Side-chain substitutions in a nanobody against a DUF3224 protein

The starting design is a 117-residue nanobody modelled against a DUF3224 domain-containing protein from Actinomycetes. All structures and binding effects here come from computation, not experiment.

Target sequence: MGKTATGTMKWEPWQPQPYAVQDGGPVLSRGTVVNHYTGDLVATGALECLVLTEADGTSPFQGLERVTGSLDGRQGSFVFRLDGVVRPGTAEATLTVVPDSGTGDLKGLRGEARYTSGNVGPDGHAEFTFEYELD

Starting nanobody: QVQLQESGGGLVQPGGSLRLSCAASGSTFPADYMGWYRQAPGKQRELVAAILVTGVTYYADSVKGRFTISRDNAKNTVYLQMNSLKPEDTAVYYCTAFYGGLLQFYWGQGTQVTVSS

Backbone model:
């Protein structure tokens, strides 16, 4: 049976790049952020994602995040695949460990995490839960 | 550190007009999305109108035909022209902006609009 890790995550922009303006329709952009995890996961994550912003502000995104740090005291790195949505006032995402991406004491890591935030302003943060197993 | 500053609120009689402005500072490129929400006493904050950097607009049904949103991408500024104002338009109006590269929504402090005889 797997283990559960919980905590919080704050994010900050990292090297943002302008994206080409598109004629009509929703806006495609490239998000680059650093995620700072605390709690049972103490780590930094470098996230690269594509974000699609619709006219009502709903902004689905998908990306990959390399996470480096300590999970329940085990040191290493791994990659999350993210699928999420940012809306005015809320954010949520499902994160899946990419198979065979774990290093160090996290070799063989597999699992799924989820985060939610109800205040996505510059002082906001997300609560996360991470259900995982190690080989 | 993106900051939003609203202006243009005030007291107006029914049938009157107001023009709200909101300028975004702290970024070298335009927001992907800028919009206006409003919150009346005892009510939840609701989306009024929004505009993408591409010029695509959204309007709530309650304001369609009376309000017009526009933006100046070079100034990072969004405008809301409010015509034919009604007492039910009374609320605090909040500007918001989203930058996909930052994955964050930013909010202004709000400006009061009061429609009363």
């Amino acid at each position: 049976m797997g283990k559960t890790a919980t905590g919080t995550m704050k994010w900050e922009p990292w090297q943002p790049q302008p994206y080409a303006v598109q004629d009509g329709g929703p806006v495609l952009s490239r998000g680059t952020v650093v995620n700072h995890y605390t709690g049972d996961l103490v780590a930094t994550g470098a996230l690269e994602c594509l974000v699609l912003t619709e006219a009502d502000g709903t902004s689905p995104f998908q990306g990959l995040e390399r996470v480096t740090g300590s999970l329940d005291g085990r040191q290493g790195s791994f990659v999350f695949r993210l699928d999420g949505v940012v809306r005015p006032g809320t954010a949520e995402a499902t994160l899946t460990v990419v198979p065979d991406s774990g290093t160090g004491d996290l070799k063989g890591l597999r699992g799924e995490a989820r985060y939610t935030s109800g205040n996505v302003g510059p002082d906001g943060h997300a609560e996360f839960t991470f259900e995982y197993e190690l080989d | 550190q993106v900051q939003l500053q609203e202006s243009g609120g005030g007291l107006v009689q029914p049938g009157g007009s107001l023009r709200l402005s909101c300028a975004a500072s702290g970024s070298t490129f335009p927001a992907d999305y800028m919009g206006w929400y409003r919150q009346a006493p005892g009510k939840q904050r609701e989306l009024v109108a929004a505009i993408l950097v591409t010029g695509v607009t959204y309007y709530a049904d309650s304001v369609k035909g009376r309000f017009t949103i526009s933006r100046d991408n070079a100034k990072n500024t969004v405008y809301l022209q409010m015509n034919s104002l009604k007492p039910e338009d009374t609320a605090v109006y909040y500007c918001t902006a989203f930058y996909g590269g930052l994955l964050q929504f930013y909010w202004g402090q709000g400006t009061q609009v009061t429609v009363s005889s």

Numbering is sequential along each chain, not an antibody scheme, and all substitutions are in the nanobody. Its CDR3 lays F98, L103 and F105 against a largely hydrophobic patch that includes target V33, C49, V51, F61 and V86. CDR1 reaches target P16, P18 and V27, while CDR2 meets target Q22, G24 and the stretch from E54 to D56.

In the first round, what is the expected effect of Y to F at position 33, Y to N at 58 and G to S at 101? They are expected to enhance binding, and all are kept. F33, lacking the hydroxyl, trades target T53 for A55 while staying against D56 and G57. The shorter N58 holds target A55 but loses D56. S101 meets target P16, whereas glycine made a backbone hydrogen bond to T32. These mixed changes do not reveal which substitution helps.

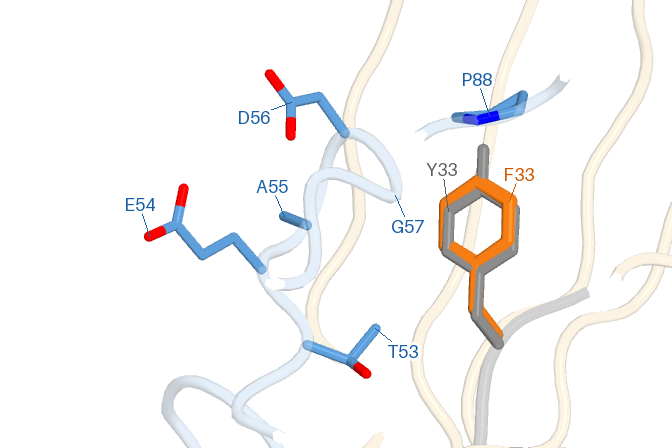
Y to F at 33 near target T53, A55, D56 and G57, with the old side chain gray, the new one orange and target residues blue. The close-ups each come from a single predicted structure, whose polar contacts are dashed; the text counts only contacts that most of the models share.

What is the likely outcome of A to V at position 50, Q to G at 104 and Y to A at 106? Binding is probably much diminished, with no reliable placement of the nanobody. Q104 lay against target P13 and P122, and Y106 against P122, so trimming both plausibly strips cover from these prolines. A50 only grazed target A55, and valine adds bulk there.

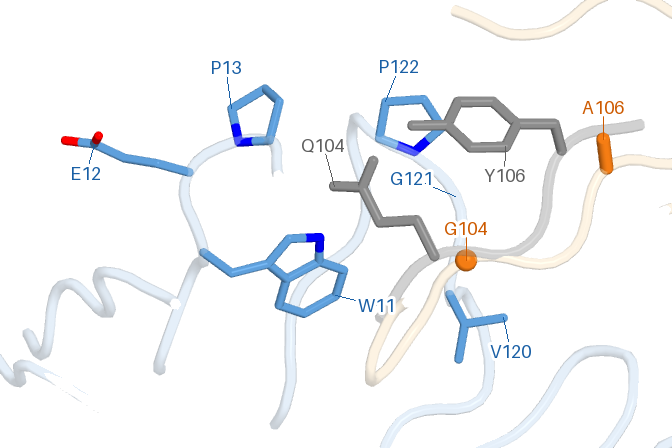
Q to G at 104 and Y to A at 106 near target P13 and P122.

Does affinity rise or fall with F to Y at position 33 and L to W at 103? Predicted affinity falls sharply, and the pose becomes uncertain. Tyrosine at 33 was accommodated in the starting design, so suspicion rests on tryptophan. L103 fitted against target V33, C49 and V51, where a double ring may be too large.

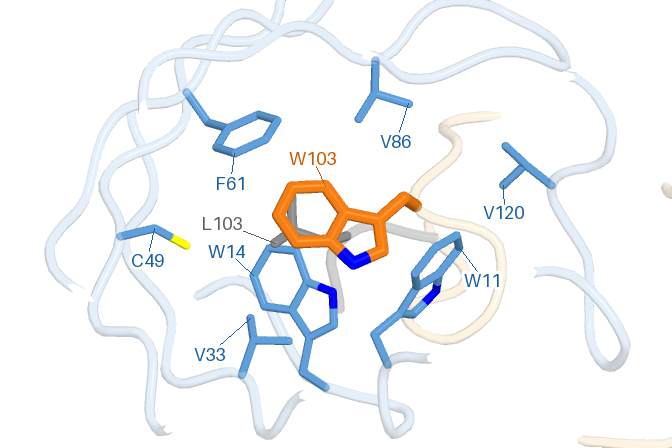
L to W at 103 near target W11, V33, C49 and F61.

What should V to F at position 56 and S to K at 101 do? They are expected to weaken binding greatly, leaving no dependable pose. V56 touched target G24, and S101 touched P16. Both replacements are much larger and could crowd these contacts.

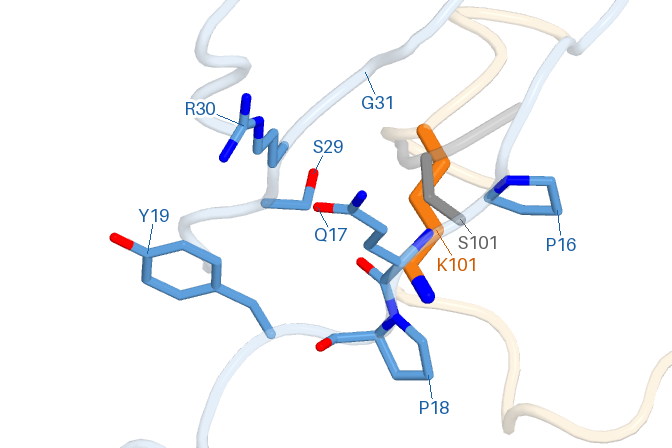
S to K at 101, laid onto the earlier pose, near target P16 and R30.

How does binding fare with D to N at position 32 and F to W at 98? It is probably far weaker, and the model cannot settle on a pose. D32 rested on target V27, and asparagine removes its charge. F98 sat against target V51, S59 and V86, a surface that may suit a single ring better than tryptophan.

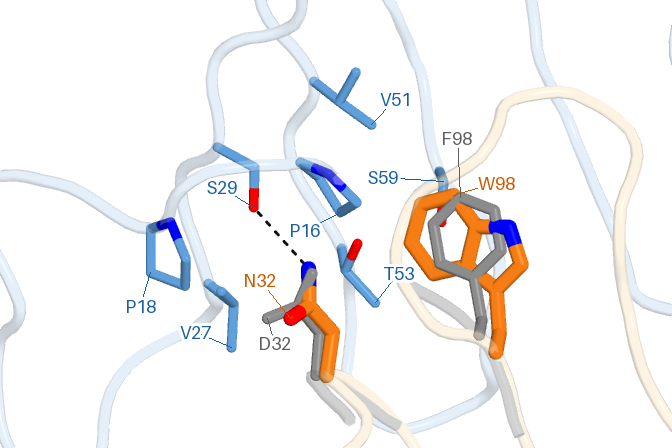
F to W at 98 and D to N at 32 near target V27, V51 and S59.

Is affinity gained or lost with D to Q at position 32, N to L at 58 and F to Y at 105? Much is predicted to be lost, along with any trustworthy pose. F105 nestled among target V86, R87, P88 and V120, with a backbone hydrogen bond to V120, and an added hydroxyl might lack a partner there. The changes beside target V27 and A55 could also be responsible.

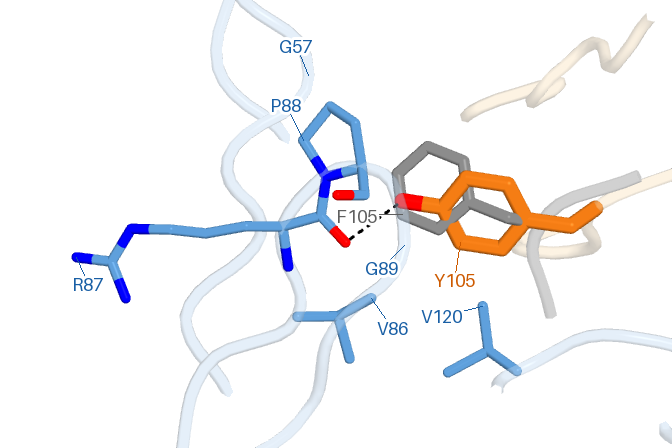
F to Y at 105 near target V86, R87, P88 and V120.

What effect is expected from N to Q at position 58 and S to H at 101? Binding is expected to diminish greatly, with no clear docking. N58 touched target A55, and glutamine only lengthens it. A histidine ring replacing serine beside target P16 seems the likelier strain, though the two are not tested apart.

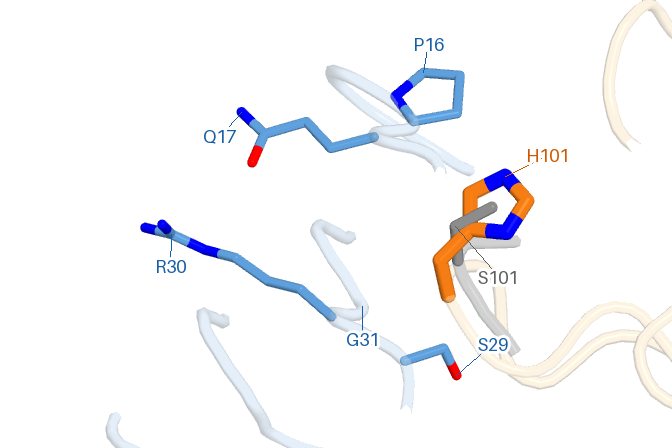
S to H at 101, laid onto the earlier pose, near target P16 and R30.

What follows from F to Y at position 29 and S to T at 101? Binding is probably much worse, and the pose is unresolved. F29 lay on target P18 and S101 on P16. An extra hydroxyl and an extra methyl could disturb this proline-rich loop's fit, but the contacts do not explain so large a loss.

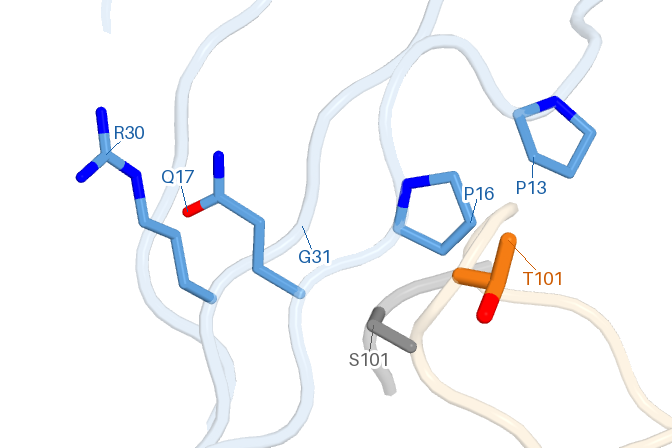
S to T at 101, laid onto the earlier pose, near target P13 and P16.

Against the best design so far, do N to Y at position 58 and L to M at 102 gain or lose affinity? They bring a large predicted gain, and both are carried forward. The restored tyrosine reaches target D56 as well as A55. M102 touches target P13 and P16 as leucine did, and its flexible chain may fit them more easily. Nanobody S101 gains a backbone hydrogen bond to target T32, while F105 loses its bond to V120. Neither substitution can be credited alone.

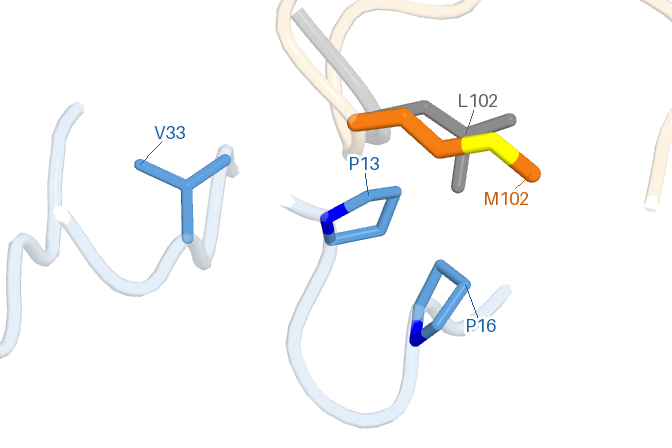
L to M at 102 near target P13, P16 and V33.

What is expected of Y to F at position 58 and L to P at 103? They should diminish binding greatly, and no convincing pose emerges. Y58 lay against target A55 and D56, and phenylalanine removes its polar tip. L103 here reached target V51, F61 and V86. Proline shortens that reach and constrains the backbone, which may distort CDR3.

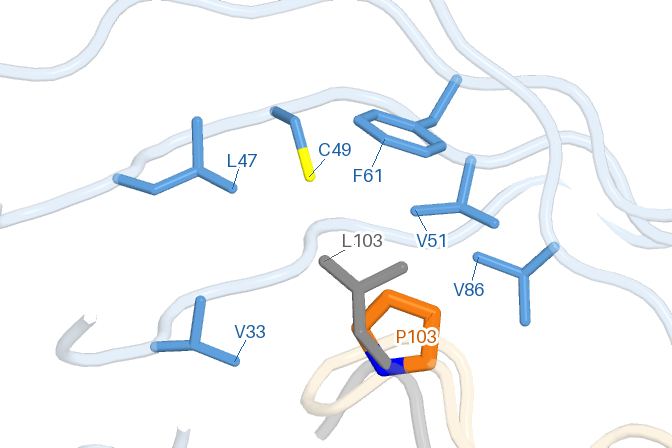
L to P at 103, laid onto the earlier pose, near target V51, F61 and V86.

What is the likely result of Y to K at position 58 and Y to W at 99? Binding is probably improved, and both are kept. K58 retains target A55 and D56, and its positive charge plausibly complements the aspartate. Neither residue at 99 touches the target consistently, so any contribution there may be indirect. Nanobody Q104 regains target P122, and F105 recovers its backbone bond to V120.

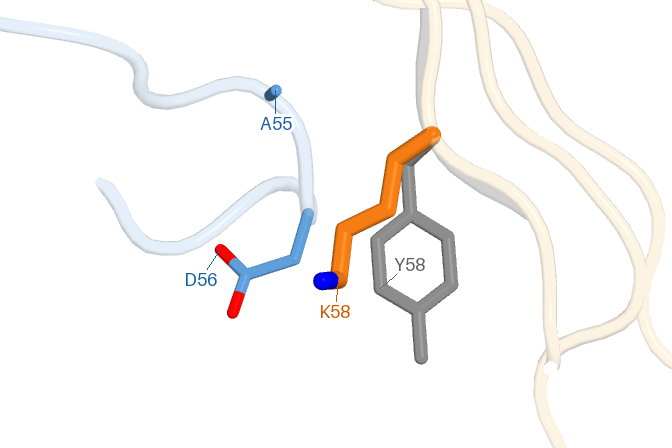
Y to K at 58 near target A55 and D56.

Does the design gain affinity with F to R at position 33, T to E at 54 and K to R at 58? It is predicted to lose a great deal, and its placement becomes unreliable. Arginine gives up the ring that F33 laid on target D56 and G57. Glutamate brings negative charge to the contact with target Q22, next to acidic D23. R58 keeps lysine's charge, so positive charge near target D56 is evidently not enough.

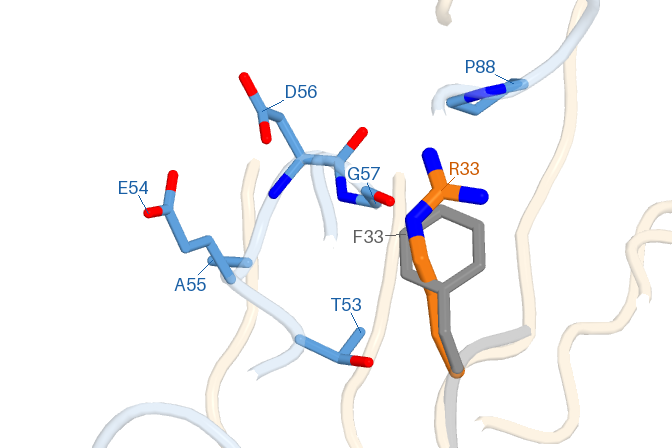
F to R at 33, laid onto the earlier pose, near target D56 and G57.

What should L to I at position 103 and F to L at 105 do to binding? They are expected to weaken it greatly, leaving the pose in doubt. L103 fitted target V33, C49, V51 and F61, with a backbone hydrogen bond to W11, and F105 spanned target V86 to P88 and V120. Both replacements remain hydrophobic, which suggests that branching or ring shape matters.

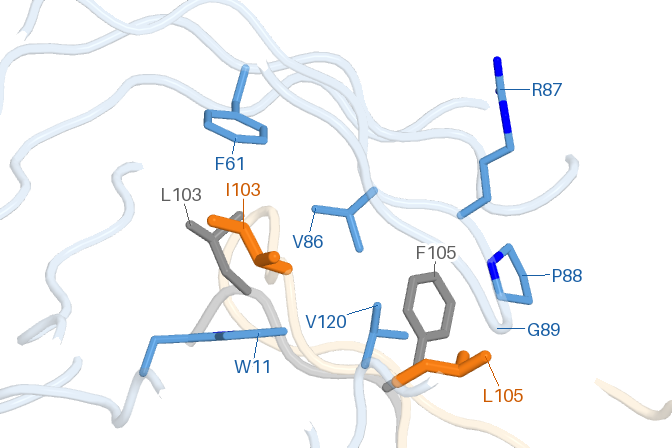
L to I at 103 and F to L at 105, laid onto the earlier pose, near target F61, V86 and V120.

What is the outcome of D to Q at position 32 and L to G at 52? Binding is probably far poorer, with no credible pose. Glycine removes the side chain that bridged target V27, E54 and A55. Glutamine also lengthens and neutralizes D32, another partner of target V27.

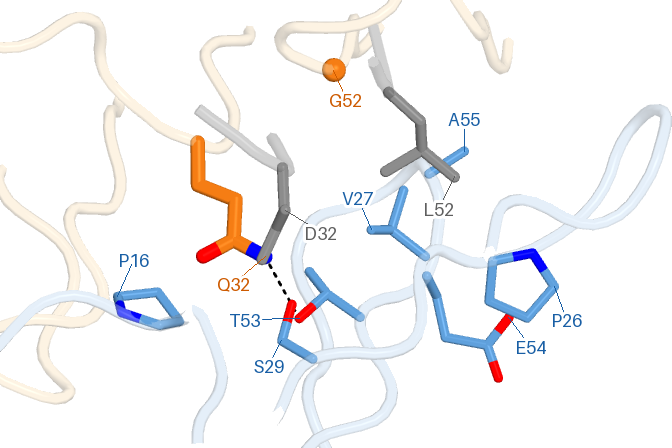
L to G at 52 and D to Q at 32 near target V27, E54 and A55.

Is affinity gained or lost with V to A at position 56 and S to T at 101? A large loss is predicted, although a pose survives. A56 still touches target G24. T101 keeps the backbone bond to target T32 but leaves P16, and nanobody F29 loses target P16, Q17 and P18. New hydrogen bonds from CDR2 to target Q22 and G24 apparently cannot make up for releasing that loop.

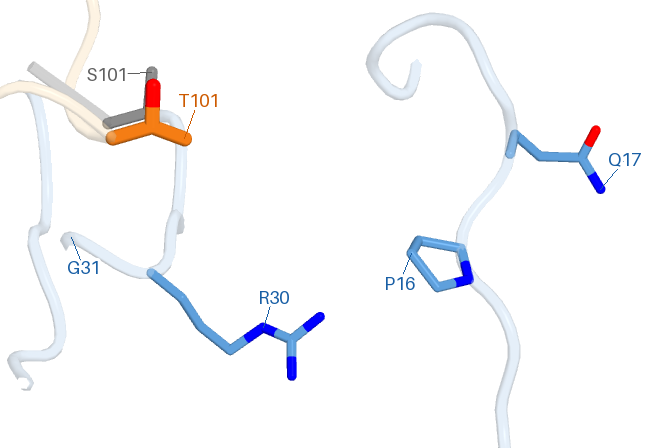
S to T at 101 near target P16, Q17 and R30.

The best design overall comes from round eleven and carries F33, K58, W99, S101 and M102 as its changes from the start. It is predicted to bind far better than the starting nanobody, with a confidently modelled interface.

Final nanobody: QVQLQESGGGLVQPGGSLRLSCAASGSTFPADFMGWYRQAPGKQRELVAAILVTGVTKYADSVKGRFTISRDNAKNTVYLQMNSLKPEDTAVYYCTAFWGSMLQFYWGQGTQVTVSS

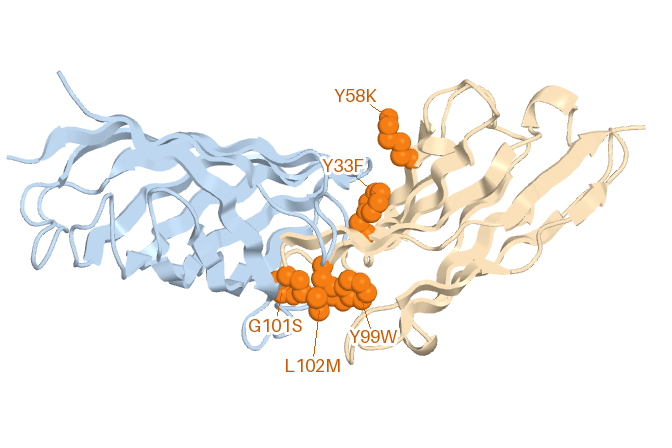
The final complex, with the target pale blue, the nanobody pale orange and side chains that differ from the start as orange spheres.

The predictions favor a closely fitted hydrophobic CDR3: phenylalanines at 98 and 105 and leucine at 103 on the patch around target V51, F61 and V86, with backbone hydrogen bonds to target W11 and V120. They favor covering the target's prolines, with F29, a small S101 and M102 around P13 to P18, and Q104 and Y106 at P122. They also favor D32 and L52 against target V27, an aromatic ring at 33, and lysine or tyrosine at 58 beside target D56. They discourage reshaping 98, 103 or 105, enlarging 101 beyond serine, and trimming 52, 104 or 106. Because every round combines substitutions, each single-position preference remains an inference.